This nanobody design targets a bacterial sulfurtransferase. Nothing here has been measured: the structures and outcomes all come from computation.

Target: MSDILKRIHSPASVRNDPNGNLFGAIPWSEHEAIERAAEIGITMNDNQWDIVLFVRDYYRGRGDEASAREVMKALGEEFAGDGGRKWLYQCFPGGPVNQASFIAGIPIPSGASDPSFGSRL

Starting nanobody: QVQLVESGGGVVQPGRSLRLSCAASGSDLKLKLMGWYRQAPGKQRELVASIWSSSRTGNYADSVKGRFTISRDNSKNTMYLQMNSLKPEDTAVYYCYAYFTSSTFGGQTVLSLYWGQGTQVTVSS

Predicted complex (target, then binder):
Amino acid sequence: MSDILKRIHSPASVRNDPNGNLFGAIPWSEHEAIERAAEIGITMNDNQWDIVLFVRDYYRGRGDEASAREVMKALGEEFAGDGGRKWLYQCFPGGPVNQASFIAGIPIPSGASDPSFGSRL
Amino acid sequence: QVQLVESGGGVVQPGRSLRLSCAASGSDLKLKLMGWYRQAPGKQRELVASIWSSSRTGNYADSVKGRFTISRDNSKNTMYLQMNSLKPEDTAVYYCYAYFTSSTFGGQTVLSLYWGQGTQVTVSS
């Protein structure tokens, strides 16, 4: 038994699952996110947290099936009221999908780091 | 510091409705995202629904889409889950959760996750 939930075994740990390990989600914490952001020169403000939380939630629903283009489209639609893709690149100049996925501790979607076809996603 | 208090659970017949509430209390934290998980006996917990502080729509698990509606009253820091057309498989303890941010030194914000104590929903004839 290597399931982290089985090792915890308490109602309090169910209520206080700050790492989001439920239902096979990749382990992660706000501390880890801040450390990852620092590695790529990103200061985590409210806007960055919104985007990072969104990509984690999107990953829980789609897993490895979503391409970088699909994630970028979803981000553009969700944050259209904030300025869409232009605003997303202001938050994450090195690519919203690439940088937010890295900080979120999830696999970077296919095509996010491919410079062959233009701007990094 | 932050407390999440669920209410509205109970016992109902299939096809009926319930409305859950989750009230957040806390003075200095900025609410980002709220949602509901549920856990039935002997089963894994599952995400039910979530709603962003800035979003106009909620996200839903496939099993509840079209039947459940999540909404927020930002003036009261309260989230609601309207559960219609309830089925026996919706029987579970429902936990609200919320992410908050607060400012730190140097302009960075910190994200914190809080959970409620849970409220029982039982759907049986």

Numbering runs sequentially along each chain rather than following an antibody scheme, and all mutations are in the binder.

The design sits on a largely helical, acidic surface. In CDR1, K30 and K32 form salt bridges with target D46, and K32 also with D50. In CDR2, W52 rests on target L53 and F54. In CDR3, T109 pairs backbone to backbone with target loop residue M44, while L111 lies against target W28, E30, W49 and L53. Each mutant is compared with the parent, the best design so far.

## Mutant 1

True or false: S54R, R56P, G106S and L113Q together favor binding. True, in the prediction, and this becomes the parent. S54 had no steady partner, whereas R54 packs against target D50 and F79 and forms a salt bridge with D82. A positive charge plausibly suits this acidic patch, though the four mutations share the credit. Positions 56 and 106 make no steady contact before or after, and 113 trades packing on target P18 for a brush with N16 and D17.

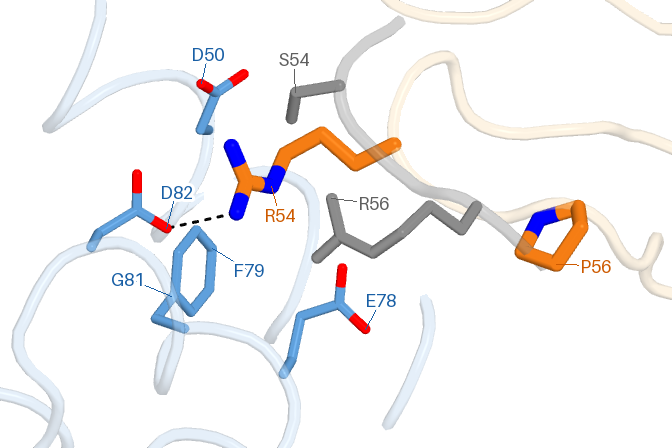
S54R and R56P near target D50, F79 and D82, with old side chains gray, new ones orange and target residues blue. Each close-up shows one of several predicted models, with close polar atoms joined by dashes; the text goes by what most predictions agree on, which may be fewer bonds.

## Mutant 2

Do N59M and Q113M improve recognition of the target? No, predicted recognition worsens. In CDR2, M59 lies against target F54, D57 and Y58 but cannot keep the asparagine's hydrogen bond to D57. M113 only grazes target R60, and the pose shifts.

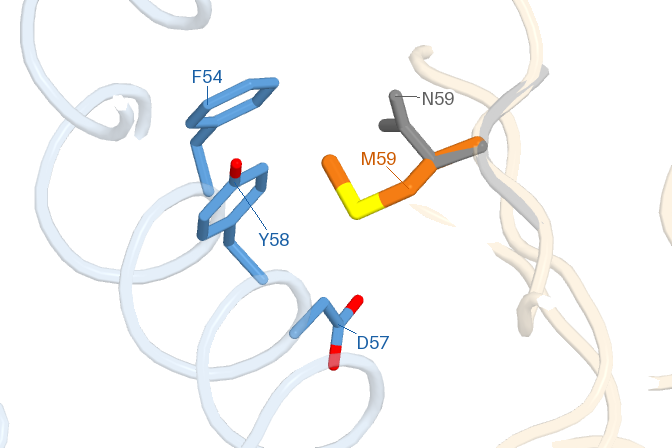
N59M near target F54, D57 and Y58, with the old binder laid onto the new pose.

## Mutant 3

Is N59R, Y99H, V110L and L111K a gain or a loss for binding? A large predicted loss, with no reliable pose. In the parent, N59 bonds to target D57, Y99 rests on L22 and V110 hardly engages the target. L111K may be especially costly, putting a charge where leucine meets target W28, W49 and L53.

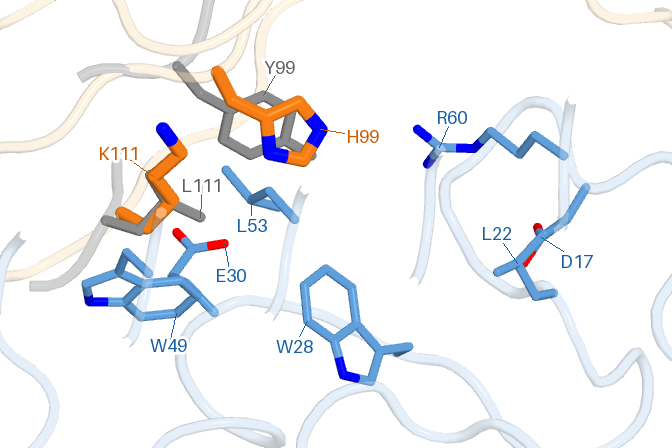
L111K and Y99H with target L22, W28, W49 and L53.

## Mutant 4

True or false: with R54K and Q113F, the binder falls short of the parent. True, it is predicted to bind less well. K54 forms salt bridges with target D50 and D82 but lacks arginine's packing on F79. F113 settles against target N16, D17 and P18, yet the pose shifts and binder Q108 loses its hold on target T43 and M44.

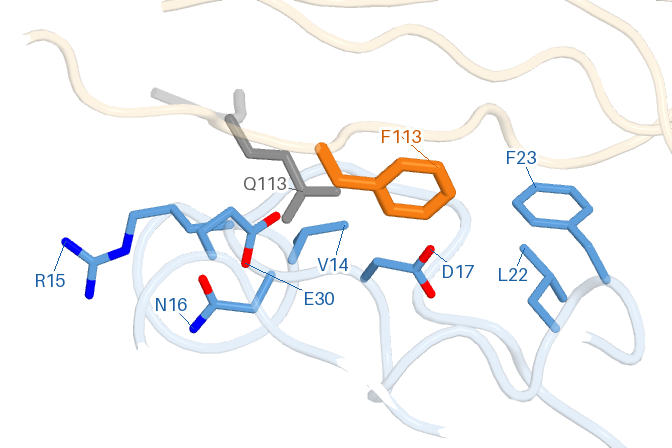
Q113F near target R15, N16 and D17.

## Mutant 5

How do K32R and S112T affect binding? Positively, in the model, and both are carried forward. R32 keeps the salt bridges to target D46 and D50 while its packing moves from D50 and L53 to D46. Arginine's broad, charged tip may fit the paired aspartates better. Binder R54 also gains target N47 and W87, though binder N59 loses its bond to target D57. Position 112 has no steady contact either way, but its contribution cannot be excluded.

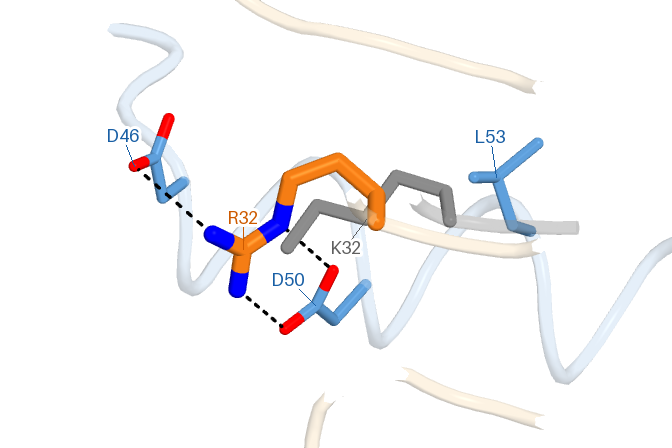
K32R with target D46, D50 and L53.

## Mutant 6

True or false: R32K, W52Y, R54N and Q113M favor binding. False; predicted binding is far worse. K32 retains the salt bridges, and Y52 adds hydrogen bonds to the backbone of target L53 and F54. But the shorter, neutral N54 loses all of arginine's contacts, M113 makes only a glancing one, and the pose shifts.

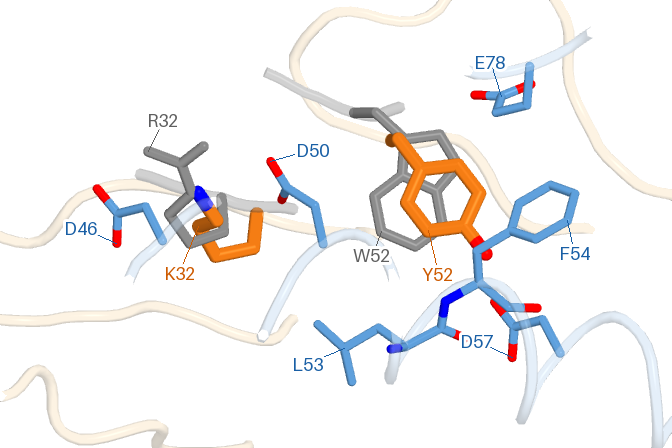
W52Y and R32K with target D46, D50, L53 and F54.

## Mutant 7

Do R54T and T109W improve recognition? No, predicted recognition falls sharply, and the pose becomes uncertain. Threonine lacks the charge and reach of R54. The parent's T109 fits closely among target M44, N45, D46 and W49, where a bulky tryptophan probably has too little room.

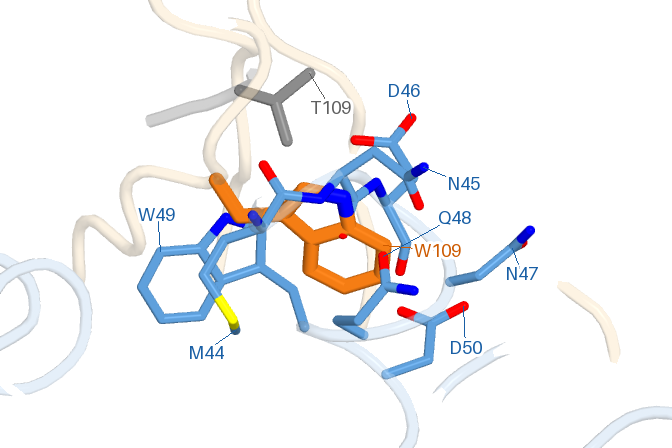
T109W near target M44, D46 and W49, laid onto the parent's pose.

## Mutant 8

Is R32E, S55G, L111N and T112L a gain or a loss? A heavy predicted loss, with no dependable pose. E32 would bring a negative charge to target D46 and D50, and N111 a polar group to W49 and L53. Both are likelier causes than positions 55 and 112, which have little or no contact in the parent.

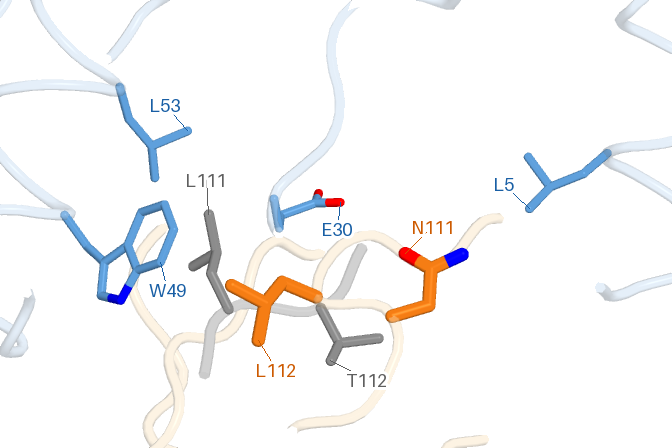
L111N and T112L with target E30, W49 and L53, laid onto the parent's pose.

## Mutant 9

True or false: Q108Y weakens binding. True, and by a large predicted margin. In CDR3, glutamine lies along target T43 and M44, whereas tyrosine packs on target I34 instead and the pose shifts. This single mutation suggests that the loop suits a slender, flexible side chain better than a ring.

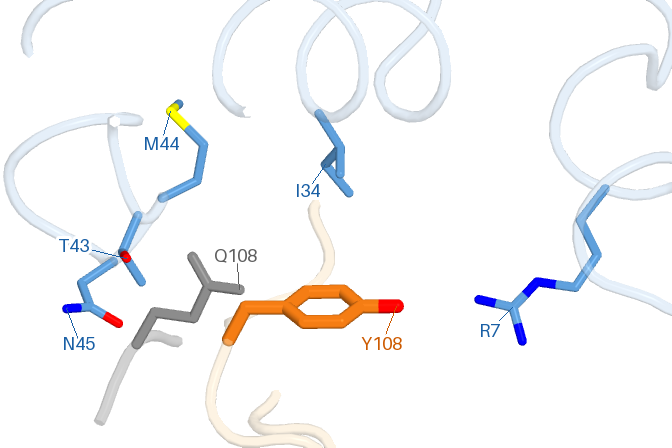
Q108Y with target I34, T43 and M44.

## Mutant 10

How do R32N and T109H affect binding? Very negatively, in the model, which finds no convincing pose. N32 cannot form salt bridges with target D46 and D50, and histidine may crowd the spot where T109 hydrogen-bonds to target M44, D46 and W49.

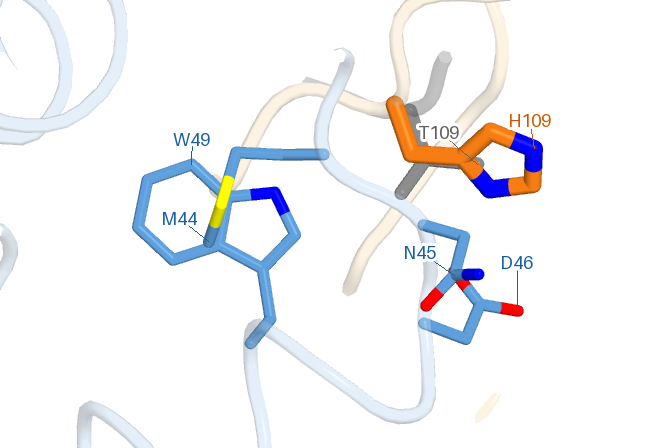
T109H with target M44, N45, D46 and W49.

## Mutant 11

True or false: R54S, Q108G, T109V and T112L favor binding. False; they are predicted to disfavor it strongly. V109, similar in size to threonine, keeps backbone bonds to target M44 and W49 but has no hydroxyl and loses the bonds to D46. G108 scarcely meets target T43 and M44, S54 and L112 have no steady partners, and the pose shifts.

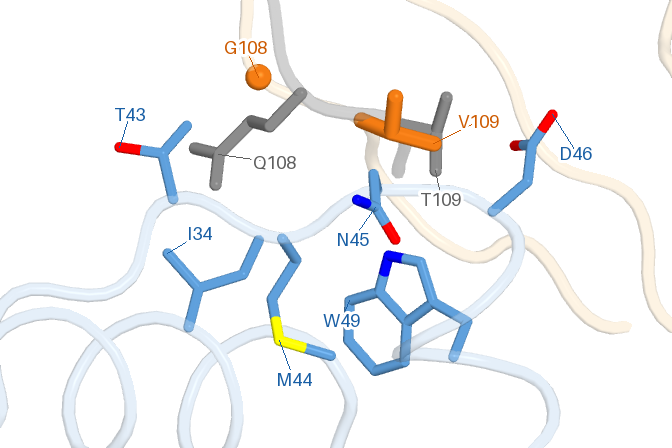
T109V and Q108G with target T43, M44, D46 and W49.

## Mutant 12

Do R54K, S55Y, Y99V and T109H improve recognition? No, predicted recognition is far poorer, with no trustworthy pose. K54 keeps its charge, Y55 adds bulk near target E78, and V99 removes a ring that rests on target L53. Histidine at 109 is again suspect, though not isolated.

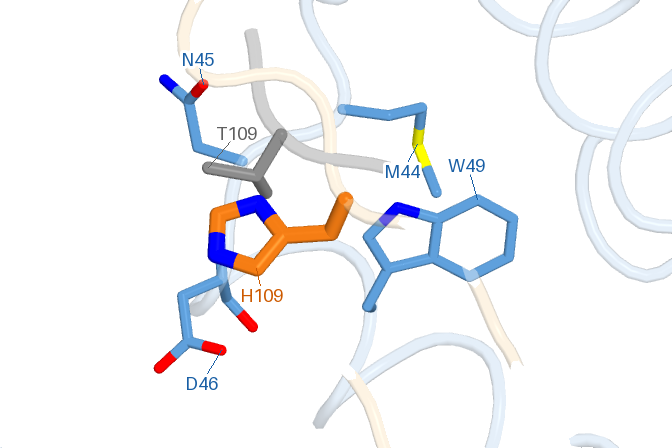
T109H beside target M44, N45, D46 and W49.

## Mutant 13

Is R32Y with W52Y a gain or a loss? A large predicted loss. Y32 hydrogen-bonds to target D46 and packs widely but gives up both salt bridges. Y52 keeps target L53 and exchanges F54 for D57. The pose shifts, and binder R54 loses target N47 and W87. Extra packing may be a poor substitute for charge at 32.

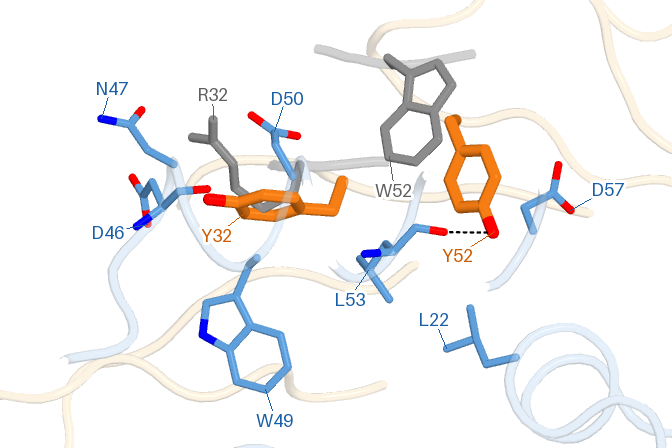
W52Y and R32Y with target D46, D50, L53 and D57.

## Mutant 14

True or false: W52L weakens binding. False; predicted binding improves, making this the parent. Tryptophan rested on target L53 and F54, while leucine nestles against D50, E78 and F79. The smaller side chain apparently lets the binder reseat: binder L33 now meets target L53, and binder L47 and S50 reach target D57.

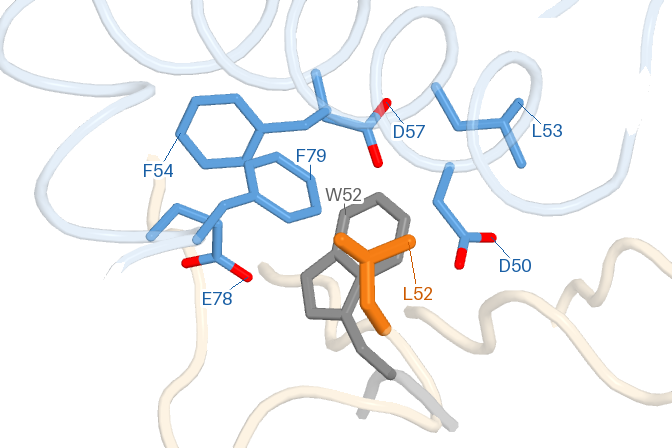
W52L with target D50, L53, F54, E78 and F79.

## Mutant 15

How do L52A and R54H affect binding? Very negatively, in the prediction, leaving no credible pose. Alanine is probably too short to replace leucine against target E78 and F79, and mostly neutral histidine is unlikely to keep the salt bridges to target D50 and D82.

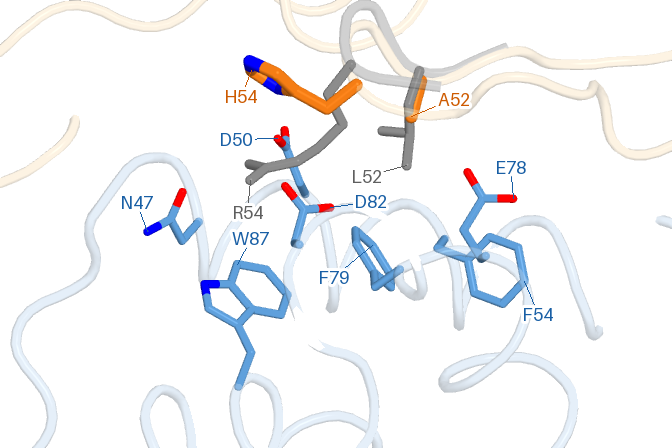
R54H and L52A with target D50, F79 and D82, laid onto the parent's pose.

## Mutant 16

True or false: R54A and S55G favor binding. False; predicted binding is about the same, so the parent stays. A54 loses all of arginine's contacts, and G55 loses the hydrogen bond to target E78. Binder P56 and T57 take up target E78, and L52 gains target F54, perhaps compensating. R54 is thus dispensable in this setting, which cautions against blaming it alone for earlier losses.

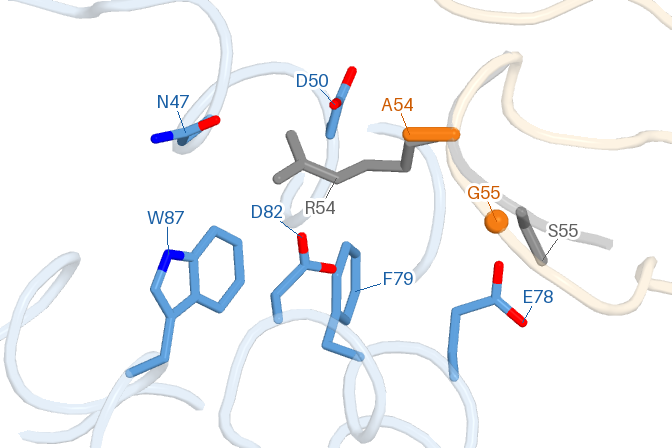
R54A and S55G with target D50, E78, F79 and D82.

## What the target wants

The best design is mutant 14, carrying K32R, W52L, S54R, R56P, G106S, S112T and L113Q. It has a confidently modelled interface and is predicted to bind far better than the start.

Final nanobody: QVQLVESGGGVVQPGRSLRLSCAASGSDLKLRLMGWYRQAPGKQRELVASILSRSPTGNYADSVKGRFTISRDNSKNTMYLQMNSLKPEDTAVYYCYAYFTSSTFSGQTVLTQYWGQGTQVTVSS

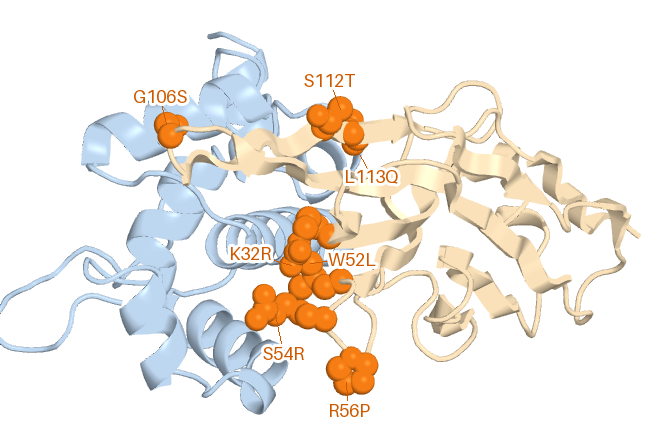
The final complex, target pale blue and binder pale orange, with side chains changed from the start as orange spheres.

The predictions favor a positive charge at binder position 32, probably best as arginine, facing target D46 and D50. They favor leucine over tryptophan at 52, against target E78 and F79. Arginine at 54 fits target D50 and D82, but alanine is tolerated alongside L52 and G55. In CDR3, they favor glutamine at 108 and a small, hydroxyl-bearing threonine at 109 along the target's T43–N45 loop, with leucine at 111 against target W49 and L53.

The clearest thing to avoid is tyrosine at 108. Mutants with several changes also argue, less directly, against rings at 109, polar or charged residues at 111, and loss of the positive charge at 32.